User: The target is a polymer-forming cytoskeletal family protein: MSNNNEFLNITTNNVGEVKINGKSYFGRSVVVNGTSVTVDGNTVSGLEPNIKVEVLGSCESVNTTSGDVHIKEAAQQVKTMSGDVTCGNVFGNVSTMSGDVKCGDISGSVSTMSGDILNKG

The starting nanobody, numbered sequentially along its chain, is: QVQLVESGGGLVQPGGSLRLSCAASRSISSFNGVGWYRQAPGKERESVASHTIYKGTEYADSVKGRFTISRDNAKNTVYLQMNSLKPEDTAVYYCTTWDSTTYEMSWGQGTQVTVSS

Predicted structure:
């Protein structure tokens, strides 16, 4: 079964260093789908089963189905199905189905089915 | 947007069974997660059952062995079979799905389950 659905899509606020499974790249957009990992539209690897992304700055949006994401600074919007996300303050909304989110203050709304949200109020 | 409509709730005696259905407005074969949660008046909502592509099937301890989540992709429907029902199972039950193209959870209006003698 060919699976071209995106399962991770991260947009940073500024072009900068991102680490994907420990390797450093320079860009703003990280997309992982069923066939590839891309940074700013450029393929950097094929499909990998366990994606971990570190962003050394702040993010506009964090969307993950299963990959784990660590954002060193703030995020505007966080959505995860089962991937774990850590970040600073969230200036928008947090939504999770079963993934855990550890973050600072959340300015927007929080929606969770079974994921834990640990925020420092 | 996916629209979800739950049905199959109702009034049932302790020990009885119900099967809840959750009909989706479009194909569910690409959904990476489906689940059911419930909320009783004055209580926080709780996850009852879920199936995700990465964690598999999980049940709350309070329903394990009594409830079964399933899906029928041909009918675009998610099910919750509820057996050996107890008064503590009284709640509004909601199904939920994760749409991998939009990164959005969706859930419907819910269906009331009341277990009383």
């Amino acid at each position: 079964m060919s699976n071209n659905n995106e399962f991770l899509n991260i947009t940073t606020n500024n072009v900068g260093e991102v680490k994907i499974n420990g390797k450093s790249y320079f860009g703003r957009s990280v997309v992982v789908n069923g066939t590839s990992v891309t940074v700013d539209g450029n393929t950097v690897s094929g499909l990998e089963p366990n994606i971990k992304v570190e962003v050394l700055g702040s993010c506009e949006s964090v969307n993950t189905t299963s990959g784990d994401v660590h954002i060193k600074e703030a995020a505007q919007q966080v959505k995860t199905m089962s991937g774990d996300v850590t970040c600073g303050n969230v200036f928008g909304n947090v939504s999770t189905m079963s993934g855990d989110v550890k973050c600072g203050d959340i300015s927007g709304s929080v929606s969770t089915m079974s994921g834990d949200i640990l925020n420092k109020g | 947007q996916v629209q979800l409509v739950e049905s199959g709730g109702g009034l049932v005696q302790p020990g009885g069974s119900l099967r809840l259905s959750c009909a989706a407005s479009r194909s569910i074969s690409s959904f990476n997660g489906v689940g059911w949660y419930r909320q009783a008046p004055g209580k926080e909502r709780e996850s009852v059952a879920s199936h995700t592509i990465y964690k598999g099937t999980e049940y709350a301890d309070s329903v394990k062995g009594r409830f079964t989540i399933s899906r029928d992709n041909a009918k675009n429907t998610v099910y919750l079979q509820m057996n050996s029902l107890k008064p503590e199972d009284t709640a509004v039950y909601y199904c939920t799905t994760w749409d991998s193209t939009t990164y959005e959870m969706s859930w419907g209006q819910g269906t009331q389950v009341t277990v009383s003698s």

Expert: All structures and binding effects discussed here are computed, not measured.

User: The first candidate is Thr102Trp, in the binder's CDR3, where threonine only grazes the target's Lys79. What happens?

Expert: Predicted affinity is lower. The candidate has no reliable pose, so contacts cannot explain it, though tryptophan may be too bulky here.

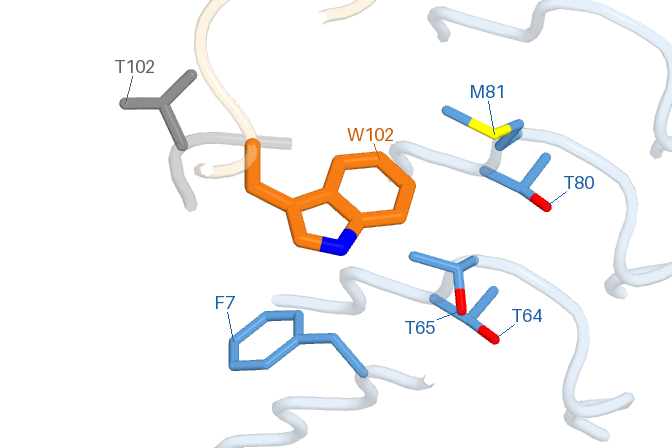
Thr102Trp near target Phe7, Thr65 and Met81, with the old side chain gray, the new one orange and target residues blue. These views use one predicted model apiece and draw its polar contacts as dashes; the discussion ignores those that don't recur across predictions.

User: What about Ser30Arg in CDR1? The serine brushes the target's Asn5.

Expert: Predicted affinity is about the same, so the baseline stands. Arginine also just brushes Asn5, and its charge apparently finds no partner.

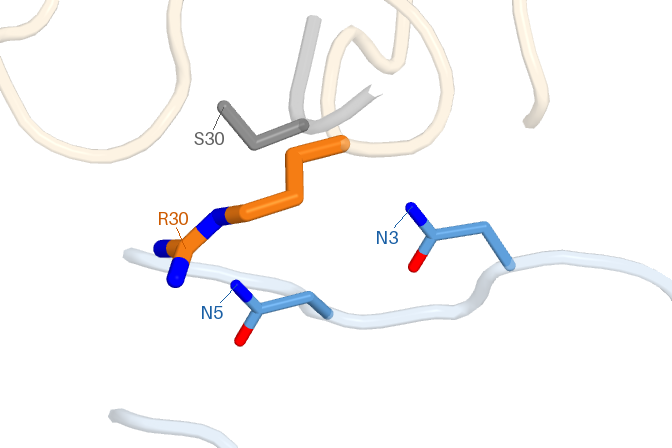
Ser30Arg with target Asn3 and Asn5.

User: Gly35 in CDR1 lightly touches the target's Met97 and Met113. How does Gly35Asp fare?

Expert: It has lower predicted affinity, and no dependable pose emerges. A carboxylate is probably costly to bury beside nonpolar methionines.

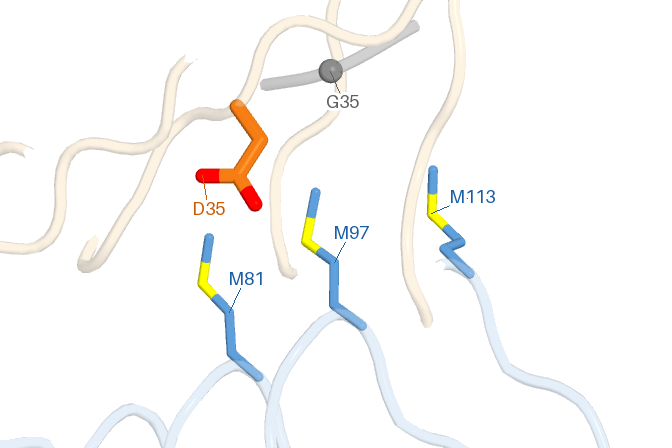
Gly35Asp with target Met81, Met97 and Met113.

User: And Tyr54Trp in CDR2? The tyrosine rests against the target's Thr65 and Ser66.

Expert: Predicted affinity is lower, and the binder cannot be placed with confidence. The broader ring may fit poorly against this small, polar loop.

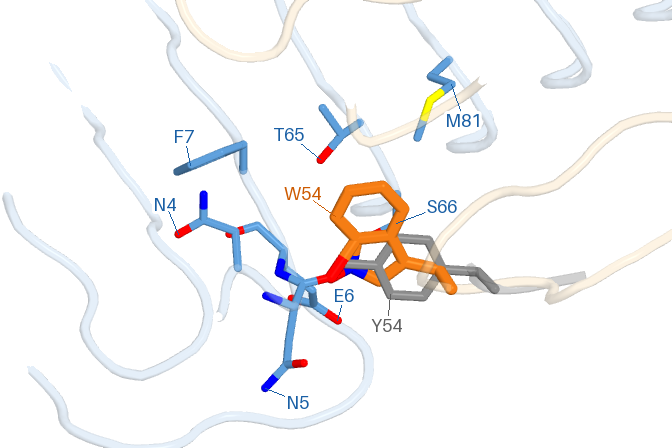
Tyr54Trp with target Asn5, Thr65, Ser66 and Met81.

User: Next door, Ile53 makes slight contact with the target's Met81. What does Ile53Met do?

Expert: It leaves predicted affinity essentially unchanged and is not kept. The methionine lies against target Asn5, while binder Ser47 loses Met113 and binder Tyr103 loses its hydrogen bond to Leu8. The gain and losses may cancel.

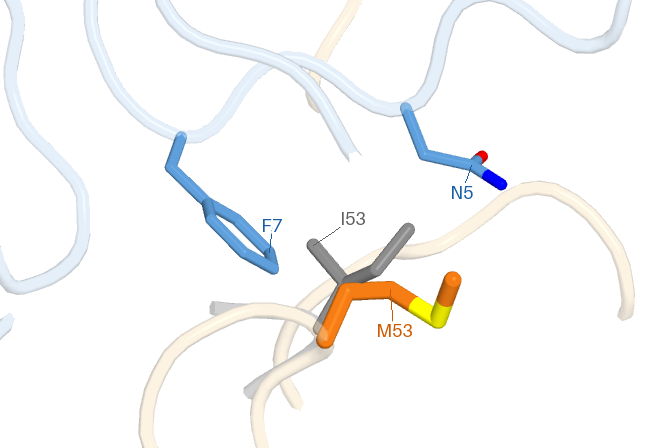
Ile53Met with target Asn5 and Phe7, the old binder laid onto the new pose.

User: Tyr103 in CDR3 hydrogen-bonds to the backbone of target Glu6 and Leu8, and packs against those residues, Phe7, Asn9, Asn63, Thr64 and Lys79. What about Tyr103His?

Expert: Predicted affinity holds level, so the baseline stays. Histidine retains only Phe7, but binder Tyr54 gains target Ser82 and binder Trp107 gains Ser111. Those may compensate, and the tyrosine's hydrogen bonds seem dispensable.

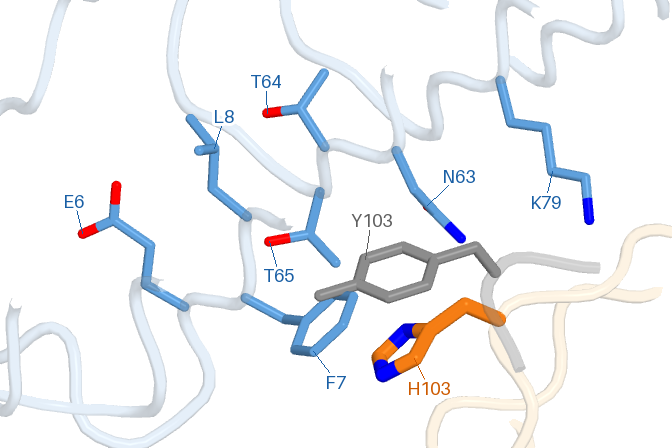
Tyr103His with target Glu6, Phe7, Leu8 and Lys79.

User: Back at the binder's Ser30, with its faint touch on Asn5, how does Ser30Lys do?

Expert: There is no real change in predicted affinity, and it is set aside. Lysine makes no lasting contact. Binder Met105 and Trp107 pick up target Met113 as Ser47 lets go of it, and Tyr103 loses target Thr64. Like arginine, lysine seems to have nothing to pair with here.

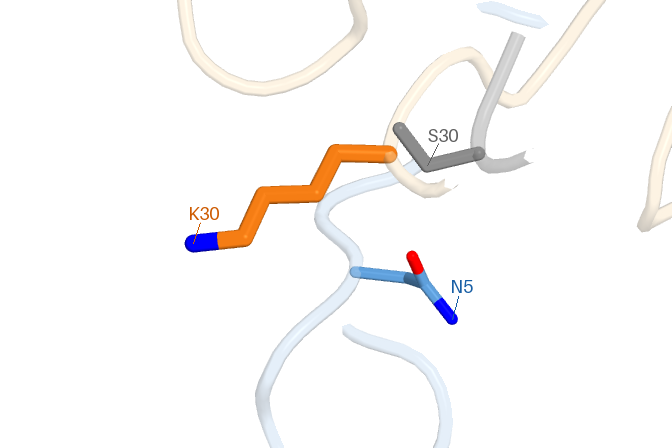
Ser30Lys with target Asn5.

User: What of Gly35Pro+Tyr54Asp+Tyr103Gly? Gly35 skims target Met97 and Met113, Tyr54 meets Thr65 and Ser66, and Tyr103 spans Glu6 to Asn9, Asn63, Thr64 and Lys79.

Expert: Together they give lower predicted affinity and no trustworthy pose. Proline could distort its strand, and the other substitutions strip away aromatic rings, but the blame cannot be assigned.

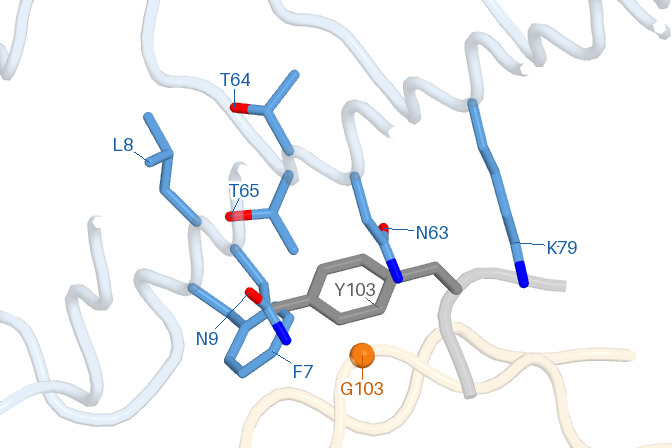
Tyr103Gly, from the combined candidate, with target Phe7, Leu8, Asn63 and Lys79.

User: And Tyr103Ala alone, replacing that same broadly contacting tyrosine?

Expert: Predicted affinity is lower, with the binder's placement uncertain. Since histidine is tolerated, the likely problem is that a methyl group cannot stand in for a ring beside target Phe7.

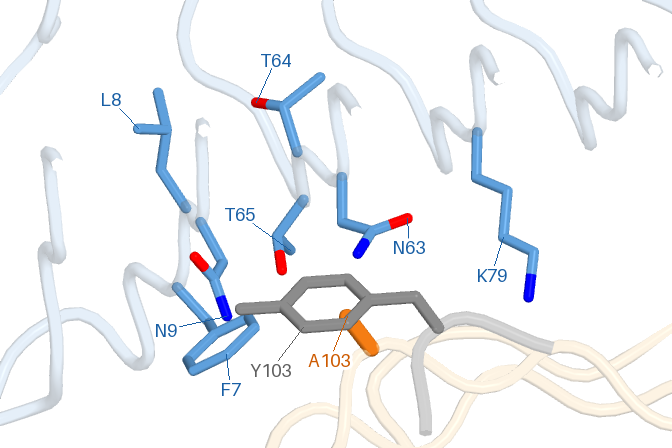
Tyr103Ala with target Phe7, Leu8, Asn63 and Lys79.

User: How about Gly33Val+Ser100Asn+Tyr103Ala? Besides Tyr103's contacts, Gly33 in CDR1 grazes target Met81 and Met97, and Ser100 in CDR3 grazes Asn5, Glu6 and Thr65.

Expert: This combination is lower in predicted affinity and yields no convincing pose. Tyr103Ala does that by itself, so little can be learned about the other substitutions.

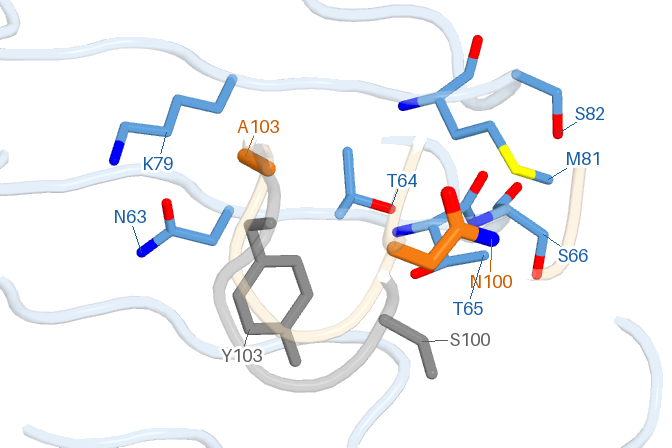
Tyr103Ala and Ser100Asn near target Thr65, Lys79 and Met81, the candidate laid onto the baseline's pose.

User: Phe31 in CDR1 has no stable contact with the target. What happens with Phe31Ser?

Expert: Predicted affinity is higher, and this becomes the baseline. Serine sits against target Asn5, and CDR2 gains hydrogen bonds: Thr52 to target Ser98, the Ile53 backbone to Ser82, and Tyr54 to Asp68. Binder Asn32 loses Met81. Removing an idle, bulky ring may let the neighboring loop settle closer.

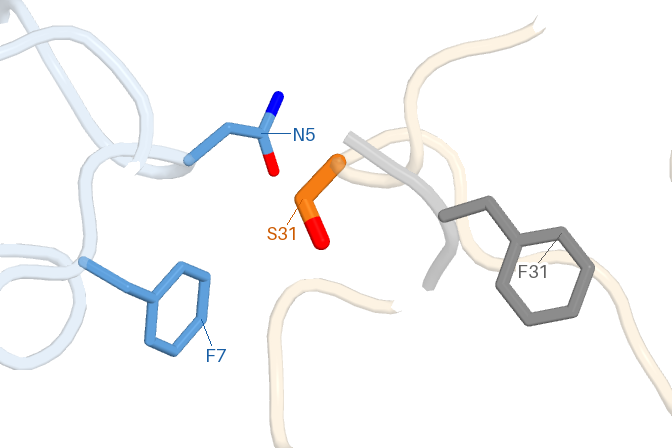
Phe31Ser with target Asn5 and Phe7, the old binder laid onto the new pose.

User: What about Thr52Val+Ile53Tyr+Tyr54Thr? Along with those hydrogen bonds, Thr52 now touches target Met81, Ser82 and Met97; Ile53 touches Asn5, Ser66 and Met81; and Tyr54 touches Ser66, Asp68 and Ser82.

Expert: The result is lower predicted affinity. Val52 keeps only Met81, Tyr53 only Asn5, and Thr54 hardly reaches Ser66. Binder Ser47 leaves Met113 and Ser114, and binder Lys55 loses a salt bridge to Asp84. Losing these polar links probably matters, though no substitution is isolated.

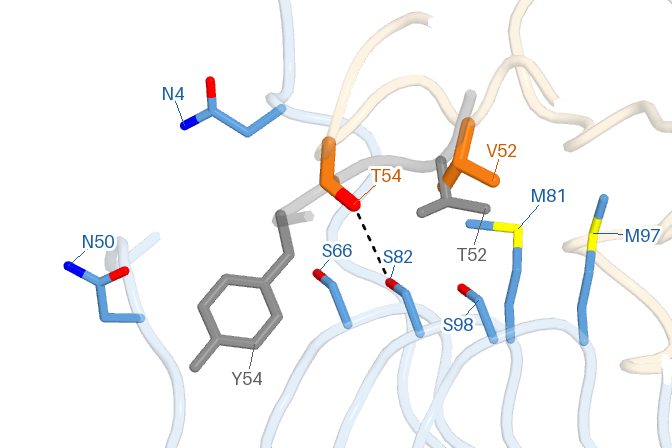
Tyr54Thr and Thr52Val with target Ser66, Met81, Ser82 and Ser98.

User: And Tyr54Lys, where the tyrosine hydrogen-bonds to target Asp68 and leans on Ser66 and Ser82?

Expert: Predicted affinity barely moves, so the baseline is unchanged. Lysine keeps Ser66 and Ser82 and forms a salt bridge with Asp68. Its backbone bonds to Ser82 in place of Ile53's, while binder Tyr103 loses Thr64. It looks like an even trade.

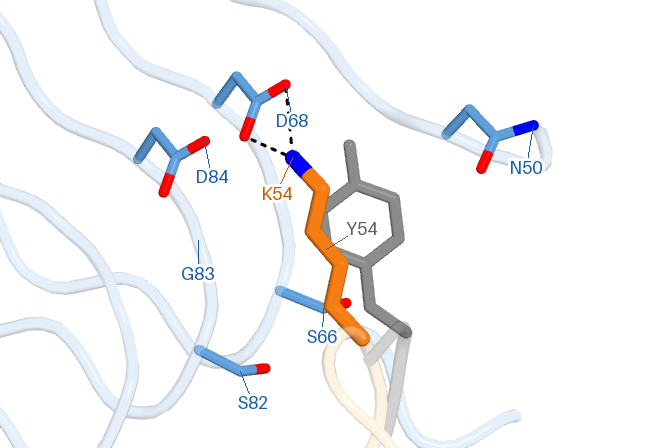
Tyr54Lys with target Ser66, Asp68, Ser82 and Asp84.

User: How does Ser30Gly+Tyr54Lys+Trp98Phe fare? Ser30 brushes target Asn5, Tyr54 is as just described, and Trp98 in CDR3 covers Lys79 to Met81 and Ser95 to Met97.

Expert: Predicted affinity is higher, and the whole set enters the baseline. Gly30 has no steady contact, Lys54 pairs with both Asp68 and Asp84, and Phe98 nestles against Thr80, Met81 and Met97. Framework Arg45 gains a hydrogen bond to the backbone of target Thr112. Binder Tyr103 trades Phe7 for Thr65, and Ile53 again gives up its bond to Ser82.

Tyr54Lys alone is neutral, so at least one companion seems necessary. The smaller ring might allow closer seating, but it is not tested separately.

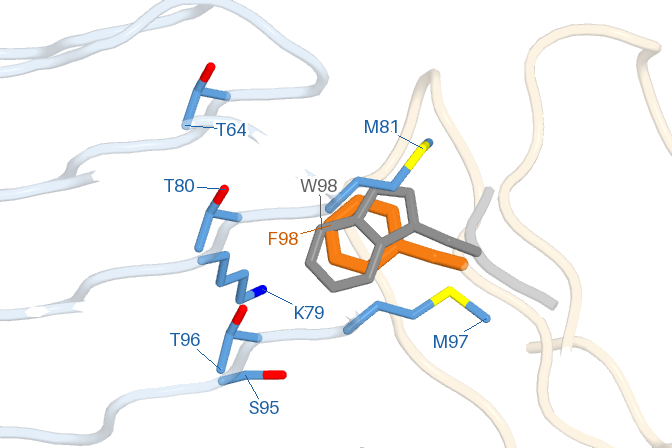
Trp98Phe, from the combined candidate, with target Thr80, Met81 and Met97.

User: What about Thr102Ala? The threonine still only skims target Lys79.

Expert: Predicted affinity is much lower. Alanine makes no persistent contact, binder Arg45 loses its bond to Thr112, and Ile53 leaves Ser66 and Met81. Binder Glu58 gains a hydrogen bond to Ser114 and Tyr103 regains Phe7. The local contacts do not explain so large a drop. Since tryptophan is also unfavorable, threonine may help shape CDR3.

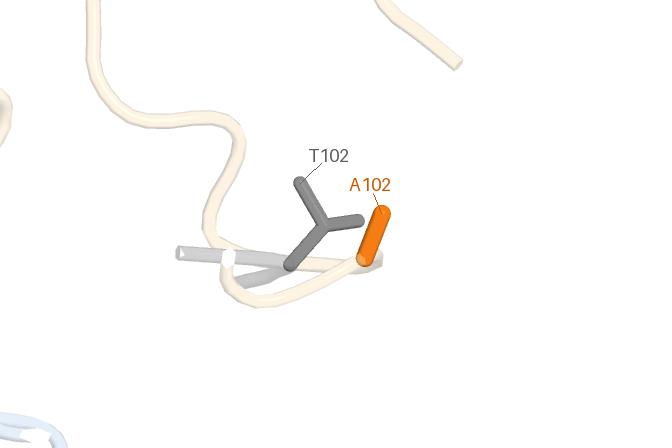
Thr102Ala, with no target residue near enough to be drawn.

User: Tyr103 in the baseline lies against target Asn9, Asn63, Thr64, Thr65 and Lys79. What does Tyr103Phe do?

Expert: It gives higher predicted affinity and becomes the baseline. Phenylalanine keeps those contacts and adds Phe7 and Leu8. The hydroxyl no longer makes hydrogen bonds in the preceding design, so removing it plausibly lets the ring sit better against these nonpolar residues.

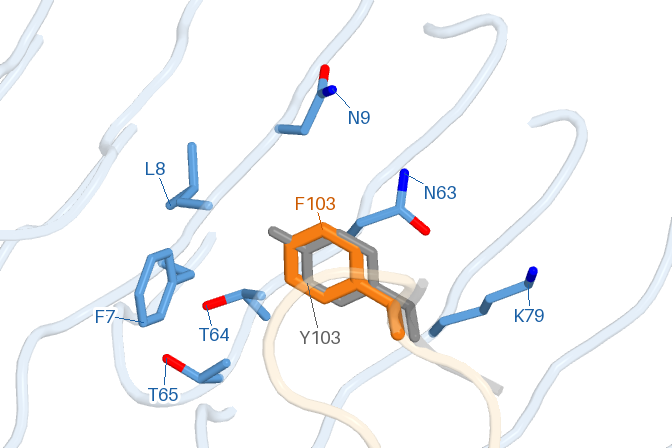
Tyr103Phe with target Phe7, Leu8, Asn63 and Lys79.

User: Which design is best overall, and what does this target want?

Expert: The best carries Ser30Gly+Phe31Ser+Tyr54Lys+Trp98Phe+Tyr103Phe, with a confidently modelled interface and far higher predicted affinity than the start.

Its sequence is: QVQLVESGGGLVQPGGSLRLSCAASRSISGSNGVGWYRQAPGKERESVASHTIKKGTEYADSVKGRFTISRDNAKNTVYLQMNSLKPEDTAVYYCTTFDSTTFEMSWGQGTQVTVSS

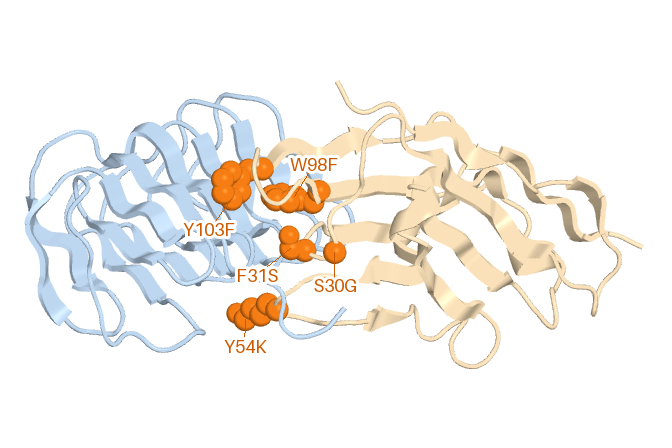
The final complex, with the target pale blue, the binder pale orange and the side chains that differ from the start as orange spheres.

The predictions favor a ring at binder position 103, preferably phenylalanine, against the target's Phe7 to Asn9, Asn63 to Thr65 and Lys79. The target's methionines take largely nonpolar packing, with binder Phe98 on Met81 and Met97, Met105 on Met97, and Thr96 and Trp107 on Met113. These CDR3 contacts are accompanied by a salt bridge from binder Glu104 to target Lys79.

In CDR2 they favor polar partners: Thr52 bonding to target Ser98, and lysine or tyrosine at 54 reaching Asp68, with lysine able to engage Asp84 too. Serine is preferred to phenylalanine at binder position 31, while positive charge at 30 adds nothing. They favor keeping Thr102 and Gly35 despite their slight contacts, and avoiding aspartate at 35, tryptophan at 54 or 102, and alanine at 102 or 103.